# Refining a minibinder against a rubrerythrin diiron-binding domain

The starting design was a 65-residue, three-helix minibinder aimed at a rubrerythrin diiron-binding domain-containing protein from the Cyanobacteriota/Melainabacteria group. All structures and binding effects described here were computed, not measured in a laboratory.

Target sequence: METLIEDVKLSIELEEKGHNFYTETAKKTNNPLAIATLKSLAERELIHIERIKEFYKNLTGEKKLASDWLKGVEVAPTKKALLKPIFISLKKNLDKRFETKEDINKAYEIAEGLERDSYSLYDKISKETDNDIAKKFYATLAAEEREHYAILDETLLYLNNPGEWFKRQERWIVEG

Starting binder: MTEEEEFEEYLAEIEKAFLERLNIDDPDDEDEIAELQKRARKLIRYLLRHGYFDFAVIVFIFFFR

Folding the sequences together gives this model.
Amino acid sequence: METLIEDVKLSIELEEKGHNFYTETAKKTNNPLAIATLKSLAERELIHIERIKEFYKNLTGEKKLASDWLKGVEVAPTKKALLKPIFISLKKNLDKRFETKEDINKAYEIAEGLERDSYSLYDKISKETDNDIAKKFYATLAAEEREHYAILDETLLYLNNPGEWFKRQERWIVEG
Amino acid sequence: MTEEEEFEEYLAEIEKAFLERLNIDDPDDEDEIAELQKRARKLIRYLLRHGYFDFAVIVFIFFFR
């Protein structure tokens, strides 16, 4: 119980750190895809903070969780929660006939590290706790953080080297 | 058809495919996903040919990653 409470508190701190980093980095970036991605990640971190704080209040006896609380967490897929807002943002700011290149390696490497740190903690909690709700909740969070890492990594590959990124995908582009 | 009309048709098709993909909750539904991916390949090719690279990348990630 005490170890879980401390790990849950650390979870909030990691999510707050991530949210602050994504928000501030989005202000410093001038590439529309990077801005949209970082802003969408920042919104996901706020949702995680809210959920983790609800769970923390339950652990301290302050709040009772609804019986279907976990169901609400488990049905927030990355395509809807993360990628849909990016799509909407880019559609509003569609840049016709312009290839965007930006060297943001340092910022995205830090972001990948943050997502990896969160994944490691959440995976640890999920595997080591004997609290059934925490096991499932943090397994879901860990899976989402892995997806966040994958999207950051794919976006970084594109942003650093658009030509090589498209070359990697080229075989089905040259159809017909 | 004008270039503007063609673009709007492709954008509408992307949005339609996007909404259909969002309604698939089970990632193991391979036949429905494969059909959407087939449609997305044509749309991505159009976007790349016309210089919409950032949009094409997000469409690719959405359907193939």

The binder's first helix lay along the target's K79 to L94 stretch, and its second reached F166, W172 and I173. Its third ran between these regions, meeting the target's L33, F87, Y158 and W165.

Each round was compared with the reference, the best design up to that point. Replacements always refer to the binder, and the residues they contact belong to the target.

## Round 1: R to K at position 45, Y to R at 52, F to I at 60

R45 grazed I173 and G176, Y52 rested on L94 and K96, and F60 lay against W165, Q169 and W172. Predicted affinity fell sharply, and no reliable binding pose emerged. Losing two aromatic rings may have mattered, but the replacements were not tested separately.

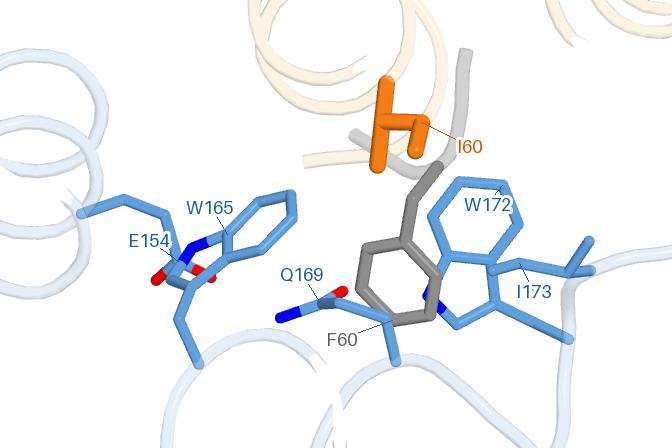
F to I at position 60 near the target's W165, Q169 and W172, with the old side chain gray, the new one orange and target residues blue. In every panel, a dashed line is a polar contact in that particular model; some don't hold up in repeat predictions, and the text doesn't count them.

## Round 2: F to W at position 18

F18 sat against K84 and F87. The variant was predicted to bind far more weakly and could not be placed with confidence. Tryptophan's larger ring system may not have fitted the available space.

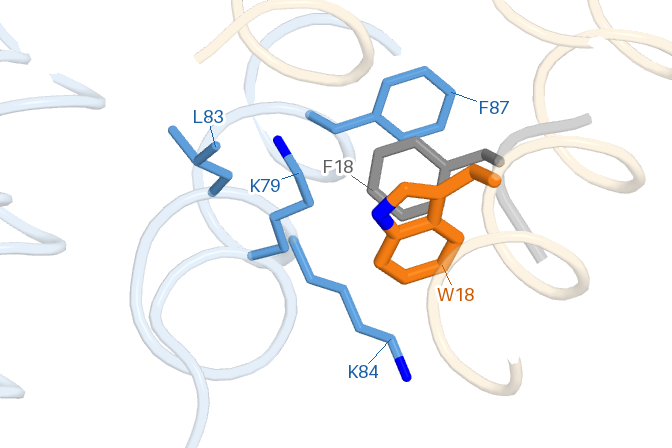
F to W at position 18, overlaid on the earlier pose, with the target's K84 and F87.

## Round 3: F to D at position 18, R to N at 45, F to T at 62

F18 met K84 and F87, while R45 skimmed I173 and G176. F62 contacted K79 and L83, with a backbone hydrogen bond to K79. The modelled interaction got weaker. D18 found no steady partner, N45 only brushed I173, and T62 kept just faint contacts. Two small polar residues probably could not replace the phenylalanines' nonpolar surface.

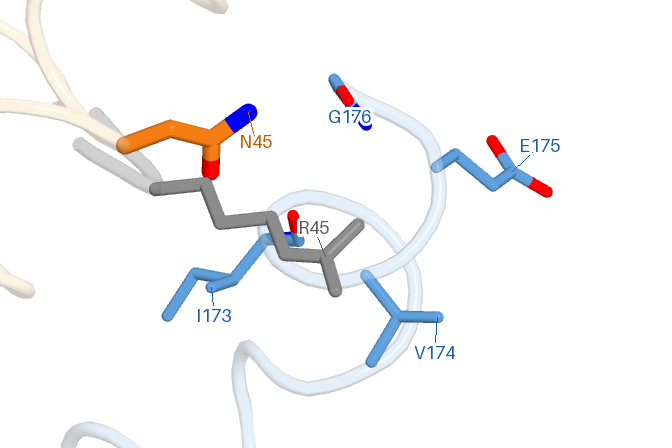
R to N at position 45 beside the target's I173 to G176.

## Round 4: L to F at position 22, G to A at 51, V to I at 57

L22 touched K79, K80 and K84, the loop residue G51 lightly met D95 to R97, and V57 contacted Y158, W165 and F166. These replacements were predicted to diminish binding greatly, leaving no dependable pose. Each added bulk, and alanine also restricts a loop more than glycine does, but the cause remained unresolved.

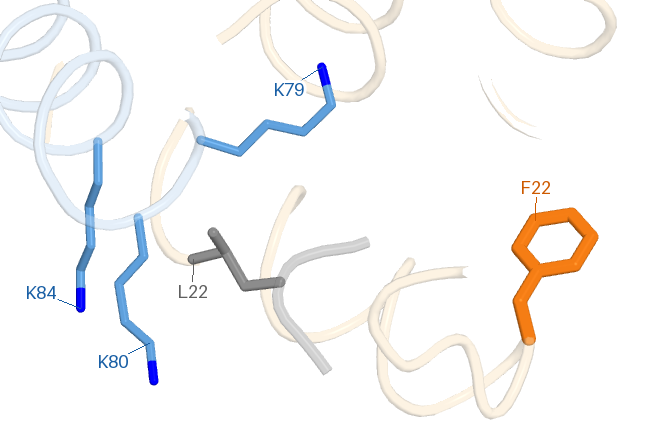
L to F at position 22, overlaid on the earlier pose, with the target's K79, K80 and K84.

## Round 5: D to M at position 54

D54 nestled against L33 and Y158, hydrogen bonding to Y158 through both backbone and side chain. Predicted affinity dropped steeply, and the pose became uncertain. Methionine cannot reproduce the carboxylate's hydrogen bond, which suggests that this polar contact helped anchor the third helix.

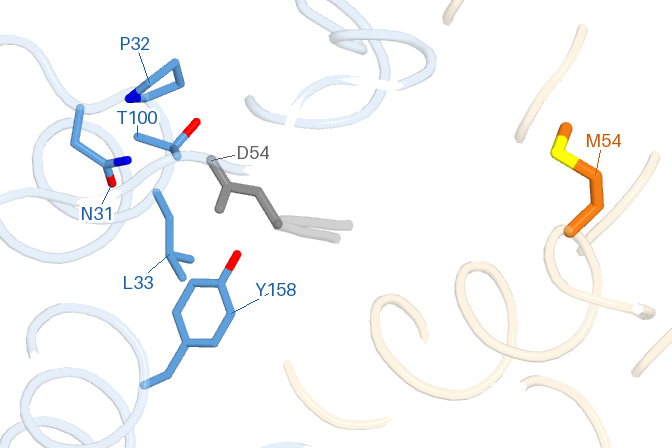
D to M at position 54, overlaid on the earlier pose, with the target's L33 and Y158.

## Round 6: E to Q at position 15, Y to H at 52, F to L at 64

E15 formed a salt bridge with K91, Y52 contacted L94 and K96, and F64 leaned on W172. The variant was far inferior by the score and had no trustworthy pose. Neutralizing E15 or shrinking either aromatic residue could have contributed.

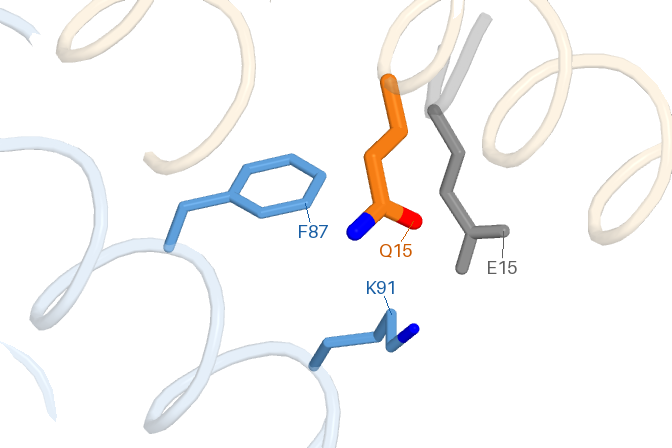
E to Q at position 15, overlaid on the earlier pose, with the target's F87 and K91.

## Round 7: F to I at position 55

F55 was seated among F87, L90, K91 and L94. This replacement was predicted to boost binding, and the variant became the reference. I55 kept all four partners, while the binder's V59 gained contact with F87 and its L22 lost K84. The smaller, branched side chain may have let the helix settle better against this largely hydrophobic patch.

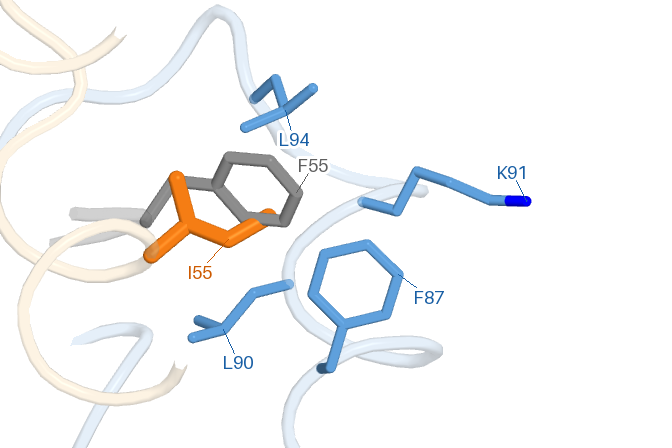
F to I at position 55 among the target's F87, L90, K91 and L94.

## Round 8: E to F at position 15, R to I at 41, F to M at 53

In the reference, E15 touched F87 and paired with K91, R41 lay on W172, and F53 met F98, Y158 and F166. The modelled interaction got much weaker. F15 contacted F87 and I88, I41 stayed on W172, and M53 traded F98 for P162. The lost salt bridge was a plausible cause, though it was not isolated.

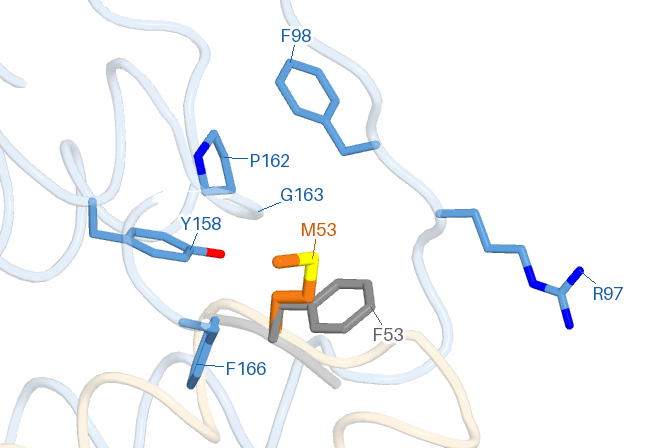
F to M at position 53 near the target's F98, Y158, P162 and F166.

## Round 9: I to Y at position 44

I44 now made only glancing contact with W172 and I173. The variant was predicted to bind more weakly. Y44 reached F166 and I173, but the binder's R21 and L22 lost contact with K79. The large ring may have shifted the binder, so a local gain came at a cost elsewhere.

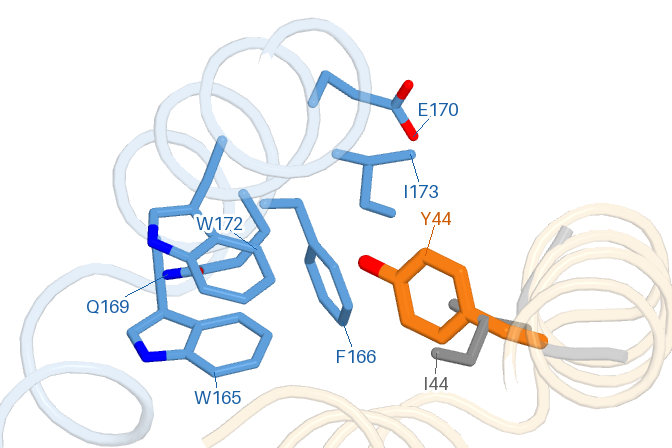
I to Y at position 44 near the target's F166, W172 and I173.

## Round 10: I to L at position 44, Y to L at 52, D to M at 54

I44 grazed W172 and I173, and Y52 rested on L94. D54 contacted L33 and F98 and hydrogen bonded to Y158. Predicted affinity fell heavily, with no credible pose. Methionine at 54 had done the same alone in round 5, so it may have been enough here.

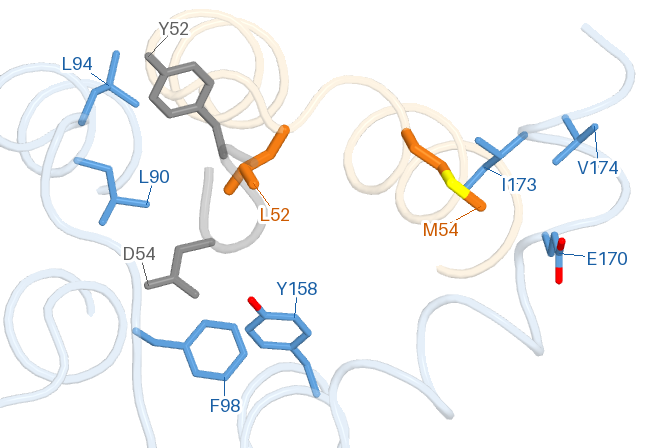
D to M at position 54 and Y to L at 52, overlaid on the earlier pose, with the target's L94, F98 and Y158.

## Round 11: I to T at position 14, F to P at 53, I to V at 58

I14 touched F87, F53 met F98, Y158 and F166, and I58 contacted L33, I86, F87 and L90. The combination was inferior by the score. T14 retained F87, P53 kept only Y158, and V58 gained L83 but lost L33 and L90. Shrinking three side chains together probably left the hydrophobic surface less well covered.

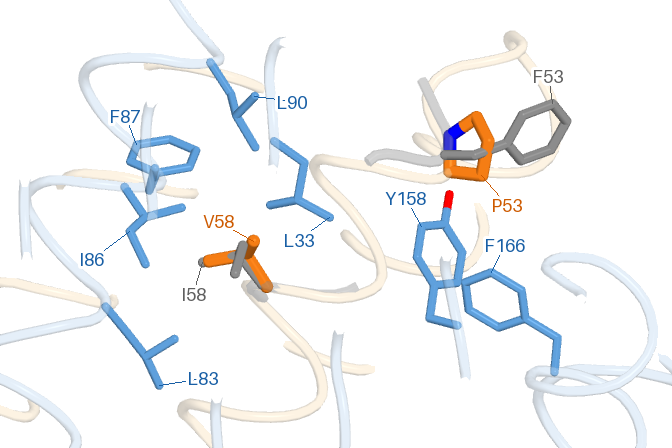
I to V at position 58 and F to P at 53 with the target's L33, I86, F87, L90 and Y158.

## Round 12: Y to R at position 52, F to Y at 62, F to L at 64

Y52 lay on L94, F62 on K79 and L83, and F64 on W172. This set was predicted to diminish binding severely. R52 exchanged its L94 contact for a hydrogen bond to the backbone of L90. Y62 added K80 but lost the backbone hydrogen bond to K79, while L64 stayed on W172. The new contacts apparently did not compensate for those lost.

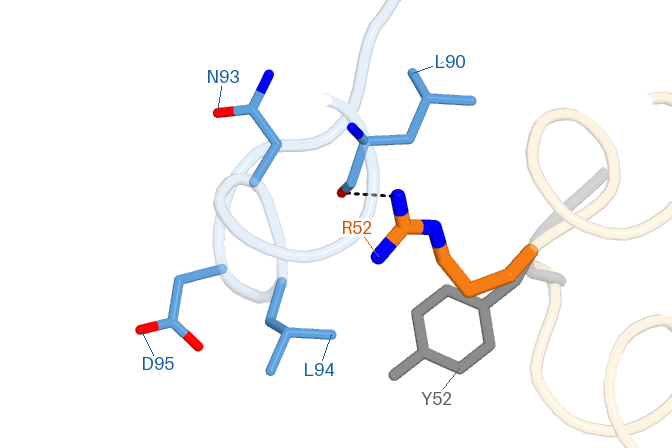
Y to R at position 52 near the target's L90 and L94.

## Round 13: L to D at position 19

L19 had no steady contact with the target. Predicted affinity stayed about the same, and the reference was retained. D19 formed a salt bridge with K84, while the binder's V59 lost F87. A charge pair at an interface's edge may add little, because water competes for both partners.

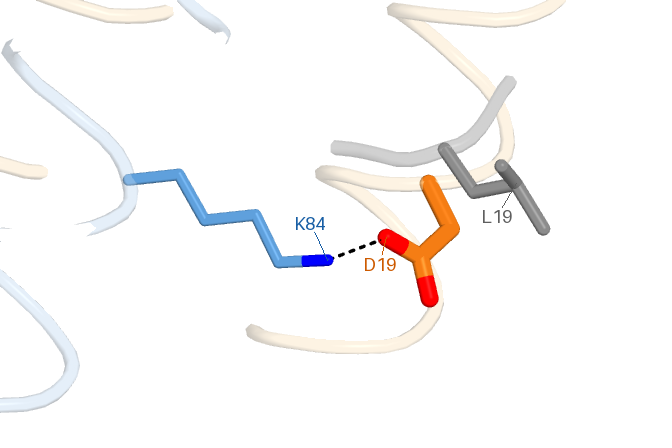
L to D at position 19 beside the target's K84.

## Round 14: L to R at position 48, F to P at 53, V to F at 57

L48 touched F166 and I173, F53 met F98, Y158 and F166, and V57 contacted Y158, W165 and F166. The modelled interaction got stronger, making this the new reference, with I55 carried along.

R48 kept F166, and P53 made a backbone hydrogen bond to Y158. F57 spread across L33, E154, T155, Y158 and W165, possibly filling space that valine had left open. Proline at 53 had also appeared in the unsuccessful round 11, so its value may depend on its neighbors. No replacement could be credited alone.

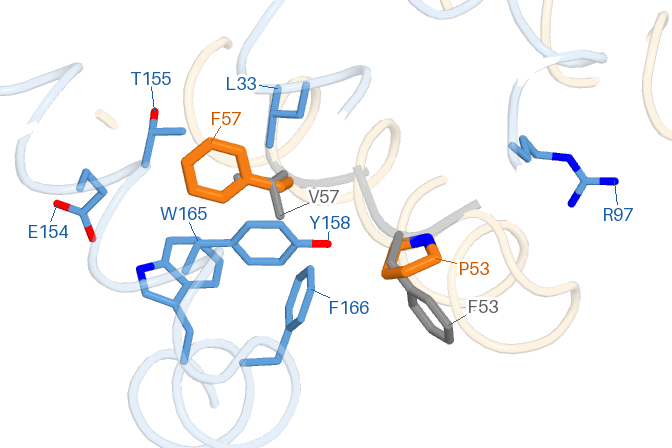
V to F at position 57 and F to P at 53 with the target's L33, E154, T155, Y158 and W165.

## Round 15: E to R at position 4, F to L at 7, F to H at 60

E4 had no steady partner, F7 touched L94, and F60 lay against W165, Q169, W172 and I173. The variant was predicted to bind more tightly and became the reference.

R4 formed a salt bridge with D95, L7 retained L94, and H60 kept W165 and Q169. Elsewhere, the binder's R48 paired with E170, its R65 switched from E154 to E147, and its F64 left W172. Better charge matching may explain the gain, although the three replacements were tested only together.

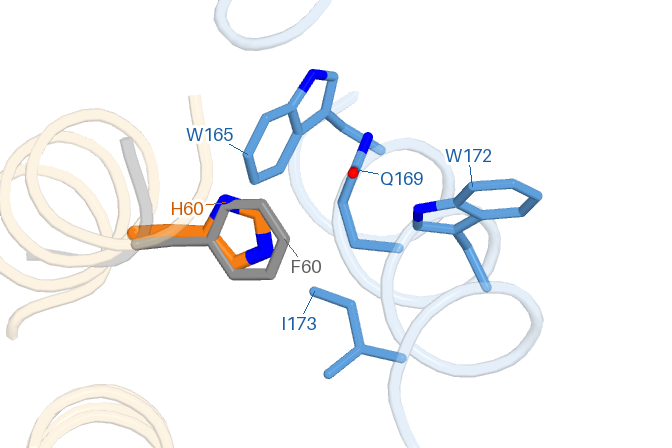
F to H at position 60 near the target's W165, Q169, W172 and I173.

## The resulting design

The best design overall came from round 15 and carried R4, L7, R48, P53, I55, F57 and H60 as its changes. It was predicted to bind far more tightly than the starting design, with a confidently modelled interface.

Final binder: MTEREELEEYLAEIEKAFLERLNIDDPDDEDEIAELQKRARKLIRYLRRHGYPDIAFIVHIFFFR

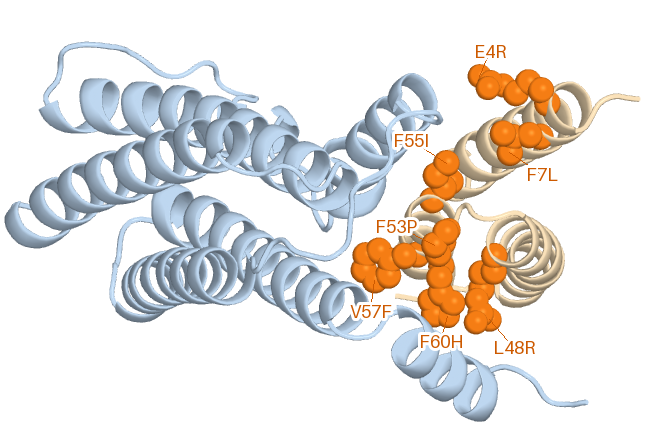
The final complex, with the target pale blue, the binder pale orange and side chains that differ from the start as orange spheres.

## What this target wants from a binder

The predictions favored well-fitted hydrophobic side chains along the target's L83 to L94 stretch, supplied by binder positions 7, 11, 14, 18, 52, 55, 58 and 62. Single replacements gave the clearest evidence: isoleucine was preferred to phenylalanine at 55, and phenylalanine to tryptophan at 18.

Around the target's Y158 and W165, the predictions favored keeping the binder's hydrogen-bonding D54, accompanied by P53, a broad aromatic ring at 57 and histidine at 60. At the margins, they favored complementary charges, with the binder's R4, E15, R48 and R65 facing the target's D95, K91, E170 and E147. Support for these margin pairs and for positions 53, 57 and 60 came from combined replacements or modelled contacts.

The predictions argued against methionine at 54, tryptophan at 18 and tyrosine at 44. Every variant that replaced the binder's E15, Y52 or F62 also fared worse, though always alongside other changes. A new contact alone did not ensure a predicted gain, so each should be weighed against what shifts across the rest of the interface.